The starting design, a 68-residue minibinder, lay with three helices against its target, a GCN5-related N-acetyltransferase from Treponema. The structures and binding effects described here were all predicted from computer models, and none was measured.

Target sequence: MEIIRKATKYDINAIMNIEKEAFSEGIKENKDVFLDRIESFSDGFFILEDKNKAIGYFSSELWNSVPQKGDSCFSLNHSALKNHKKEGTILYISSIAILNEYKGTGLGYRFFYKSVEKIMKSFPQIKEIVLLVNEIWIPALHIYKKCGFIEYGRIQNFFSSAGIKTDGILMRKSVDL

Starting design: MSEEEEEERVREELKAVIKELREKFAGVDDDRELRKGLKDYLKEIAEKNDNELFRKKLAQLIKLMLSQ

The two are predicted to dock like this:
């Protein structure tokens, strides 16, 4: 019964409710960031719905090349209006979240791979997919590995929440055909 | 032992736990099974360690880990 649809600016309140539940202080991103992502790359921003309720979101942007790990393109709250390149060959998945009550059923995996498939169908120039994930989010890491992502780098102490510092894991997947 | 030295040791122990969990559960493909296994194993680790700071930080780690 899940539906994946493009987000609009009118989804912003639902997105912020999902963000607030899914991410702790110090990791969650600002409202303006999500509005920028919808404006700059709406074809790569999806809402997951169950029974007409928004229960998840997926956001992304396109880049011309993979930045160095110290680059502001990886920073929380970076501006998609500045970074998104409509002709880019690199898909950067900037955020994905699902409400807690919907986890543990394989829905996160289906939402991730179907969202990527939708983008790849519309943007066949994409040759590589990149993401940054908190080392402690082991269920999320398993989804990415199952989808064929491999770790290629690490940003030490990238995340800080509740007095705990954790690394950001850089992962990539080359796209064939 | 100074407070700073204890905090550093606990941080290093938590990093080792994160690495152990990634390795131990690498072959678990089912999301429900993975989340249950992570939760159960972290509770076992907490029960075997009497250090109060470690137990506090481990409880926070569990919450952060399963939030995604």
């Amino acid at each position: 019964m899940e539906i994946i649809r493009k987000a609009t600016k009118y989804d912003i309140n639902a997105i912020m409710n999902i963000e607030k539940e899914a991410f702790s202080e110090g990791i969650k991103e600002n409202k303006d960031v999500f509005l920028d992502r919808i404006e700059s790359f709406s074809d790569g921003f999806f809402i997951l719905e169950d029974k007409n309720k928004a229960i998840g979101y997926f956001s992304s942007e396109l880049w011309n090349s993979v930045p160095q790990k110290g680059d502001s393109c990886f920073s929380l709250n970076h501006s998609a209006l500045k970074n998104h390149k409509k002709e880019g060959t690199i898909l950067y998945i900037s955020s994905i979240a699902i409400l807690n009550e919907y986890k543990g059923t394989g829905l996160g995996y289906r939402f991730f791979y179907k969202s990527v498939e939708k983008i790849m169908k519309s943007f066949p120039q994409i040759k590589e997919i990149v993401l940054l994930v908190n080392e402690i989010w082991i269920p999320a890491l398993h989804i990415y590995k199952k989808c064929g992502f491999i770790e290629y780098g690490r940003i030490q102490n990238f995340f800080s929440s509740a007095g705990i510092k954790t690394d950001g894991i850089l992962m990539r997947k080359s796209v064939d055909l | 032992m100074s407070e700073e030295e204890e905090e550093e040791r606990v941080r290093e122990e938590l990093k080792a736990v994160i690495k152990e969990l990634r390795e131990k559960f690498a072959g678990v493909d089912d999301d429900r099974e993975l989340r249950k296994g992570l939760k159960d194993y972290l509770k076992e680790i907490a029960e075997k360690n009497d250090n109060e700071l470690f137990r506090k930080k481990l409880a926070q780690l569990i919450k952060l880990m399963l939030s995604q």

The binder's I18, L21, L34, L38, L61 and M65 covered a hydrophobic patch formed by the target's I136, I138 and P139. Around it, binder K15 made salt bridges with target E135 and D167, while the backbone of binder F25 and V28 hydrogen-bonded to target H142. Each mutant carried one swap and was compared with the working design, the best one up to that point.

R22H, in the first helix, was expected to enhance affinity. The arginine had touched target I138 and formed a salt bridge with E151, but it also lay near the target's positive K145 and R154. Histidine kept the I138 contact, packed on target E135 and hydrogen-bonded to its backbone. Relief from charge repulsion, together with the new bond, probably outweighed the lost salt bridge. This mutant became the working design.

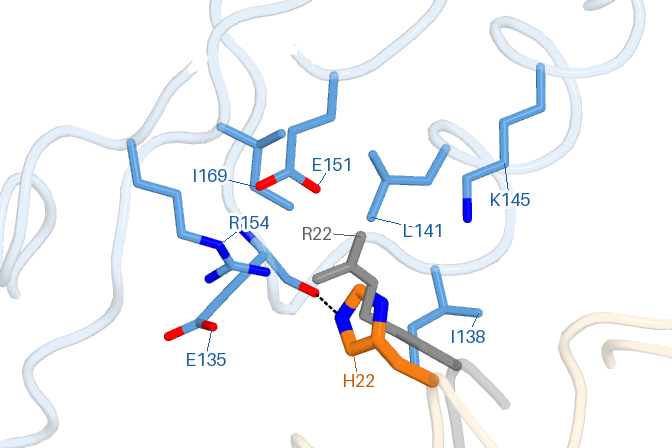
R22H near target E135, I138, K145, E151 and R154, with the old side chain in gray, the new one in orange and target residues in blue. Throughout, dashed lines are the polar contacts of just the one model drawn; the text counts only contacts that most of the models share.

Q68H, at the binder's C-terminus, left predicted affinity about the same. Like glutamine, histidine hydrogen-bonded to the backbone of target A22 and rested against F23 and W137. Either side chain apparently could do this job, and Q68 stayed.

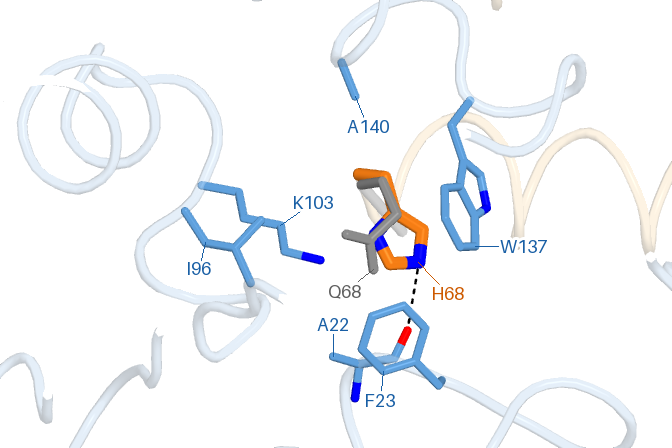
Q68H beside target A22, F23 and W137.

With L64Q, in the third helix, the modelled interaction got stronger. Leucine had packed on target I136, with a backbone hydrogen bond to W137. Glutamine instead lay against target S161 and hydrogen-bonded to the backbone of A162. This edge of the patch offers polar groups, which may suit an amide better than a hydrocarbon. The swap joined the working design.

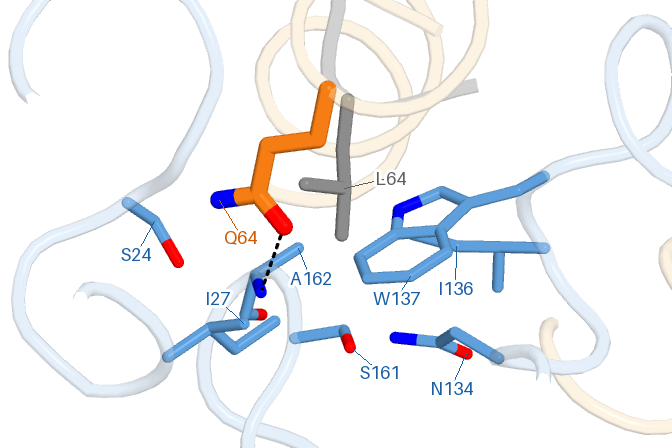
L64Q among target I136, W137, S161 and A162.

R11Q, in the first helix, was predicted to stabilize the complex. Arginine had leaned on target I164, whereas glutamine packed on K165 and hydrogen-bonded to its backbone. A neutral side chain is plausibly a better neighbor for a lysine. Elsewhere, binder K57 gained a bond to the backbone of target G163, and binder Q64 lost its A162 bond while picking up I136. Q11 was carried forward alongside H22 and Q64.

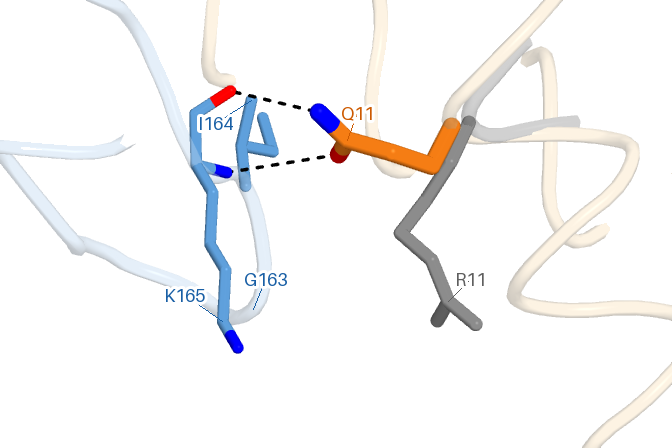
R11Q next to target I164 and K165.

Q60K, in the third helix, made no real difference in silico. Lysine lay against target A162 just as glutamine had, and its charge found no partner. The working design kept Q60.

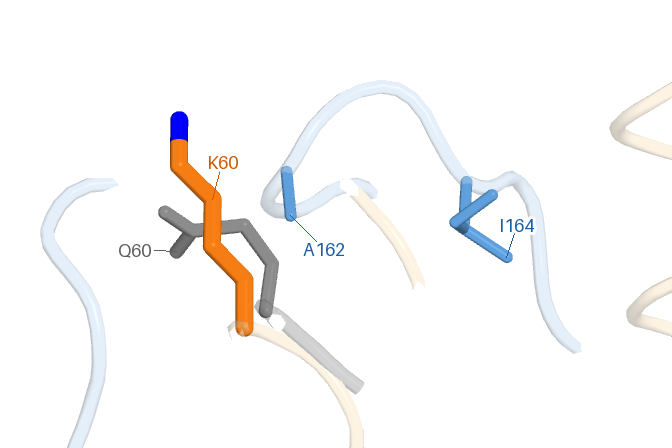
Q60K near target A162 and I164.

D31L, in the second helix, was expected to reduce affinity. The aspartate had sat against target G104 and hydrogen-bonded to its backbone. Leucine, whose side chain cannot form such a bond, touched target P139 and I143 instead, and binder R35 lost contact with target K103. The added hydrophobic contact apparently did not repay the looser hold on that loop, so D31 remained.

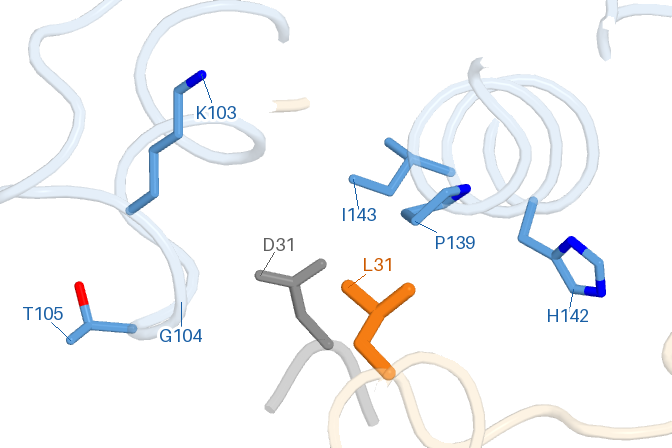
D31L with target K103, G104, P139 and I143.

For F25Y, in the first helix, the modelled interaction was essentially unchanged. This position bonded to target H142 through its backbone, which tyrosine did equally well. The added hydroxyl reached nothing on the target, and the swap was not kept.

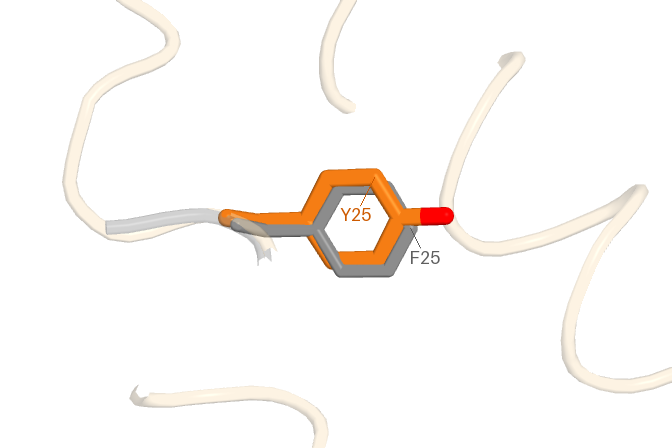
F25Y, with no target residue close enough to be drawn.

L34V, in the second helix, was predicted to destabilize the complex severely. Leucine had spanned target I138, P139 and H142, but the shorter valine reached only H142. Binder L21 and M65 also came away from I138. Removing a single carbon thus seemed to loosen much of the hydrophobic center, and valine's lower preference for helices may have added to the cost. L34 was retained.

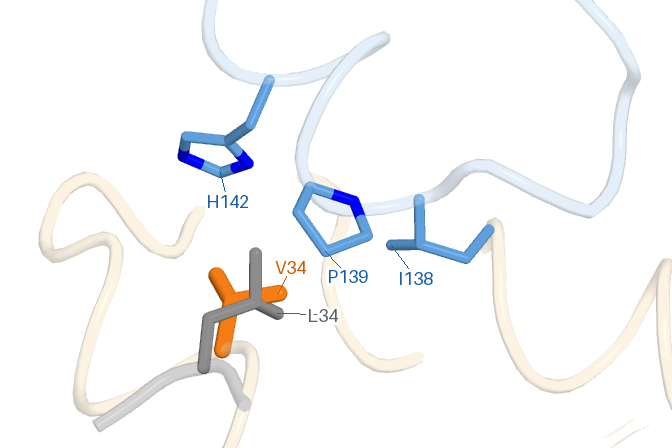
L34V facing target I138, P139 and H142.

K57R, in the third helix, performed about as well as the working design in silico. Arginine preserved the packing on target G163 and I164 and the bond to the G163 backbone, and added another to the backbone of A162. An extra hydrogen bond need not pay when water could satisfy the same groups. The swap was set aside.

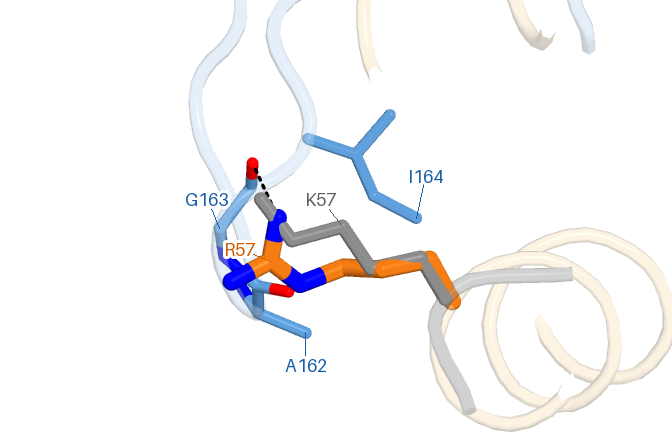
K57R along target A162, G163 and I164.

Predicted affinity also held steady with K57L. Leucine gave up the charge and the hydrogen bond but still packed on target G163 and I164. Lysine, arginine and leucine all shared that packing, suggesting that the polar tip mattered little here. K57 stayed in place.

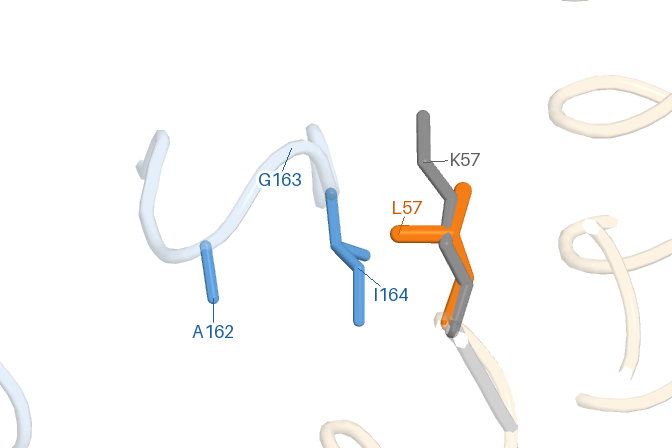
K57L against target G163 and I164.

Q60A had little effect on the modelled interaction, even though alanine only grazed target A162, on which glutamine had packed. With lysine also tolerated, position 60 appeared to contribute little. The working design was unchanged.

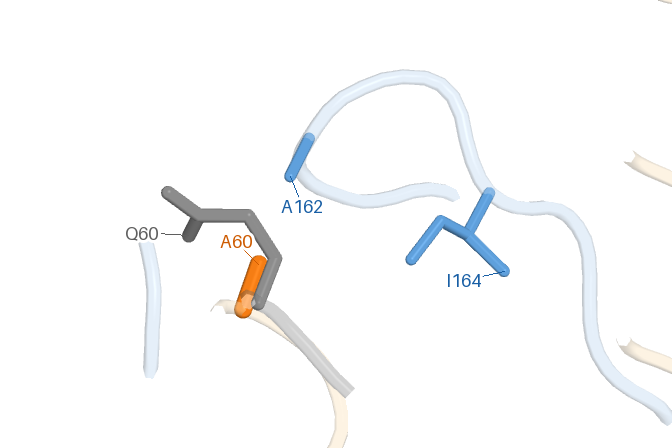
Q60A opposite target A162 and I164.

L34P underperformed in silico by a wide margin. Proline retained target P139 but lost I138 and H142. The bonds from binder F25 to target H142 and from binder D31 to the target G104 backbone disappeared as well. Proline lacks the backbone NH that a helix needs and may have distorted this one. Like valine, it also fell short of I138, which pointed to the value of leucine's reach. The mutant was discarded.

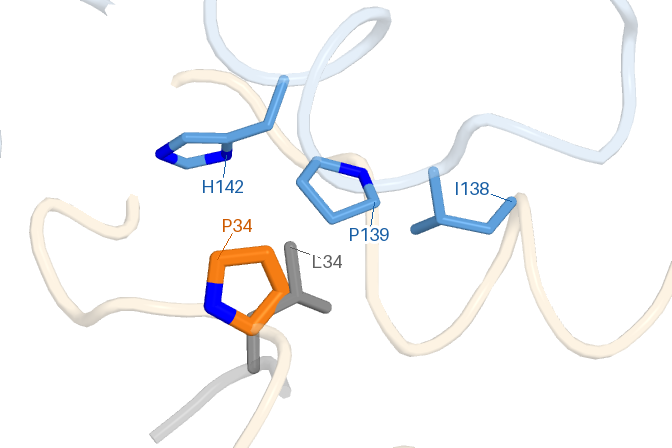
L34P beside target I138, P139 and H142.

The modelled interaction got weaker with Q64V. In the working design, glutamine by now touched both target S24 and I136. Valine held only I136, and binder Q11 lost its packing on target K165. Since leucine had also trailed glutamine, the site seemed to prefer a long polar side chain to a hydrophobic one, and Q64 was kept.

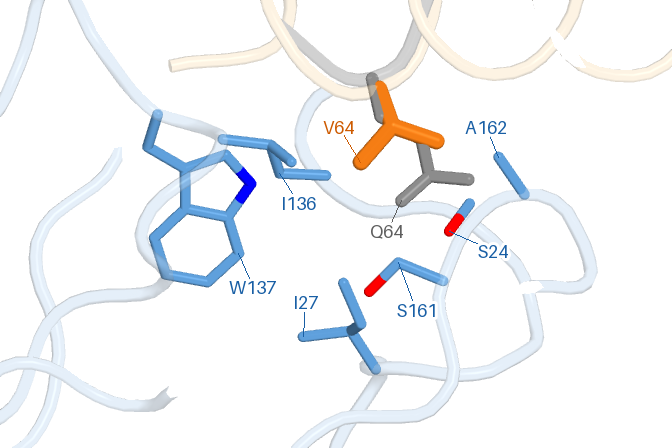
Q64V near target S24 and I136.

L61H, in the third helix, was predicted to destabilize the complex. Histidine maintained leucine's contact with target I136, added I164 and hydrogen-bonded to the backbone of S161. However, binder Q64 lost its contacts with target S24 and I136. A polar ring may have fitted poorly between the isoleucines and unsettled its neighbor. L61 remained.

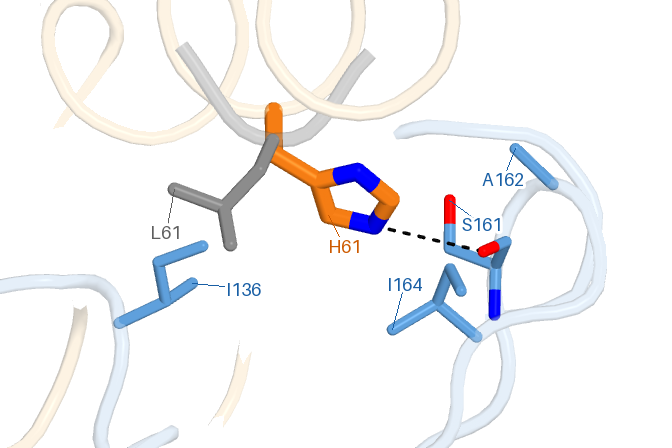
L61H among target I136, S161 and I164.

R35M, in the second helix, was expected to reduce affinity. Arginine had packed on target K103 and P139, while methionine touched only P139. Binder D31 traded its bond to the target G104 backbone for one to H142, binder F25 lost its own H142 bond, and binder L34 slipped off P139. The long arginine may have helped seat this helix, and it was retained.

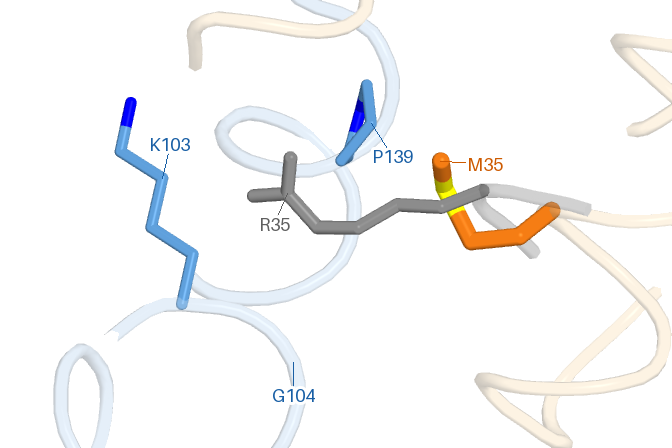
R35M with target K103, G104 and P139.

L14W, in the first helix, underperformed the working design in silico. Tryptophan packed on target I164, as leucine had, and binder K57, L61 and Q64 even gained contacts nearby. The contacts did not explain the decline, although the bulky ring may have been awkward to accommodate. The swap was dropped.

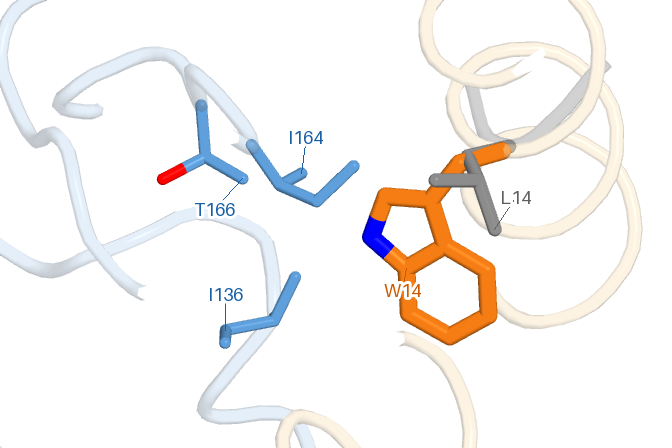
L14W near target I136, I164 and T166.

With R35Q, the modelled interaction weakened. Glutamine lost target K103 and hardly reached P139, while binder L34 came off target I138. Both a hydrophobic and a polar replacement had now missed K103, suggesting that arginine's length mattered, though its charge could have played a part too. R35 stayed.

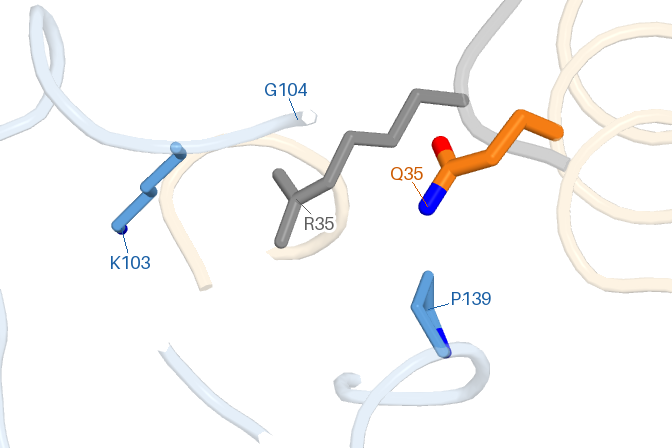
R35Q opposite target K103 and P139.

The best design overall combined R11Q, R22H and L64Q. It far outperformed the starting design in silico, and its interface was predicted with confidence.

Final design: MSEEEEEERVQEELKAVIKELHEKFAGVDDDRELRKGLKDYLKEIAEKNDNELFRKKLAQLIKQMLSQ

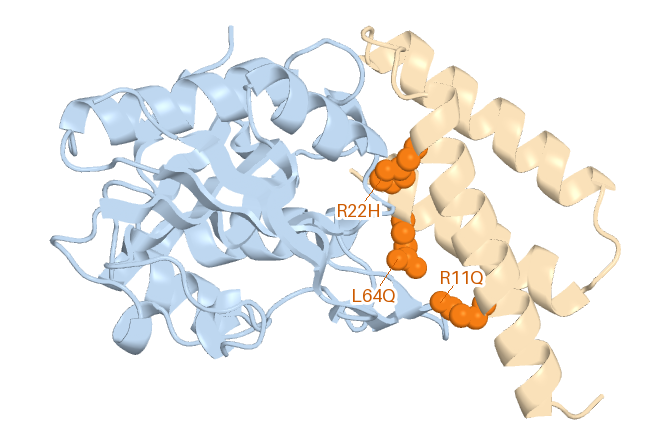
The whole final complex, with the target in pale blue, the binder in pale orange and the side chains that differ from the start as orange spheres.

For this target, the predictions favored a well-filled hydrophobic center over its I136, I138 and P139. Binder L34 was the most sensitive position tested and needed leucine's reach, while leucine was also preferred at binder positions 61 and 14. Binder I18, L21, L38 and M65 completed the hydrophobic cover, and K15 supplied salt bridges, though none of these was varied.

At the rim, the models favored polar, largely uncharged side chains on the binder: glutamine at 11 and histidine at 22, both bonding to target backbone, and glutamine at 64. The target's K103–G104 loop was best served by the hydrogen-bonding D31 and the long R35. Binder positions 25, 57, 60 and 68 tolerated the swaps tried without gaining from them. The choices to avoid, by these predictions, were a short side chain or proline at 34, arginine near the target's positive residues at 11 and 22, hydrophobic residues at 31 and 64, shorter neutral ones at 35, a polar ring at 61 and a bulky ring at 14.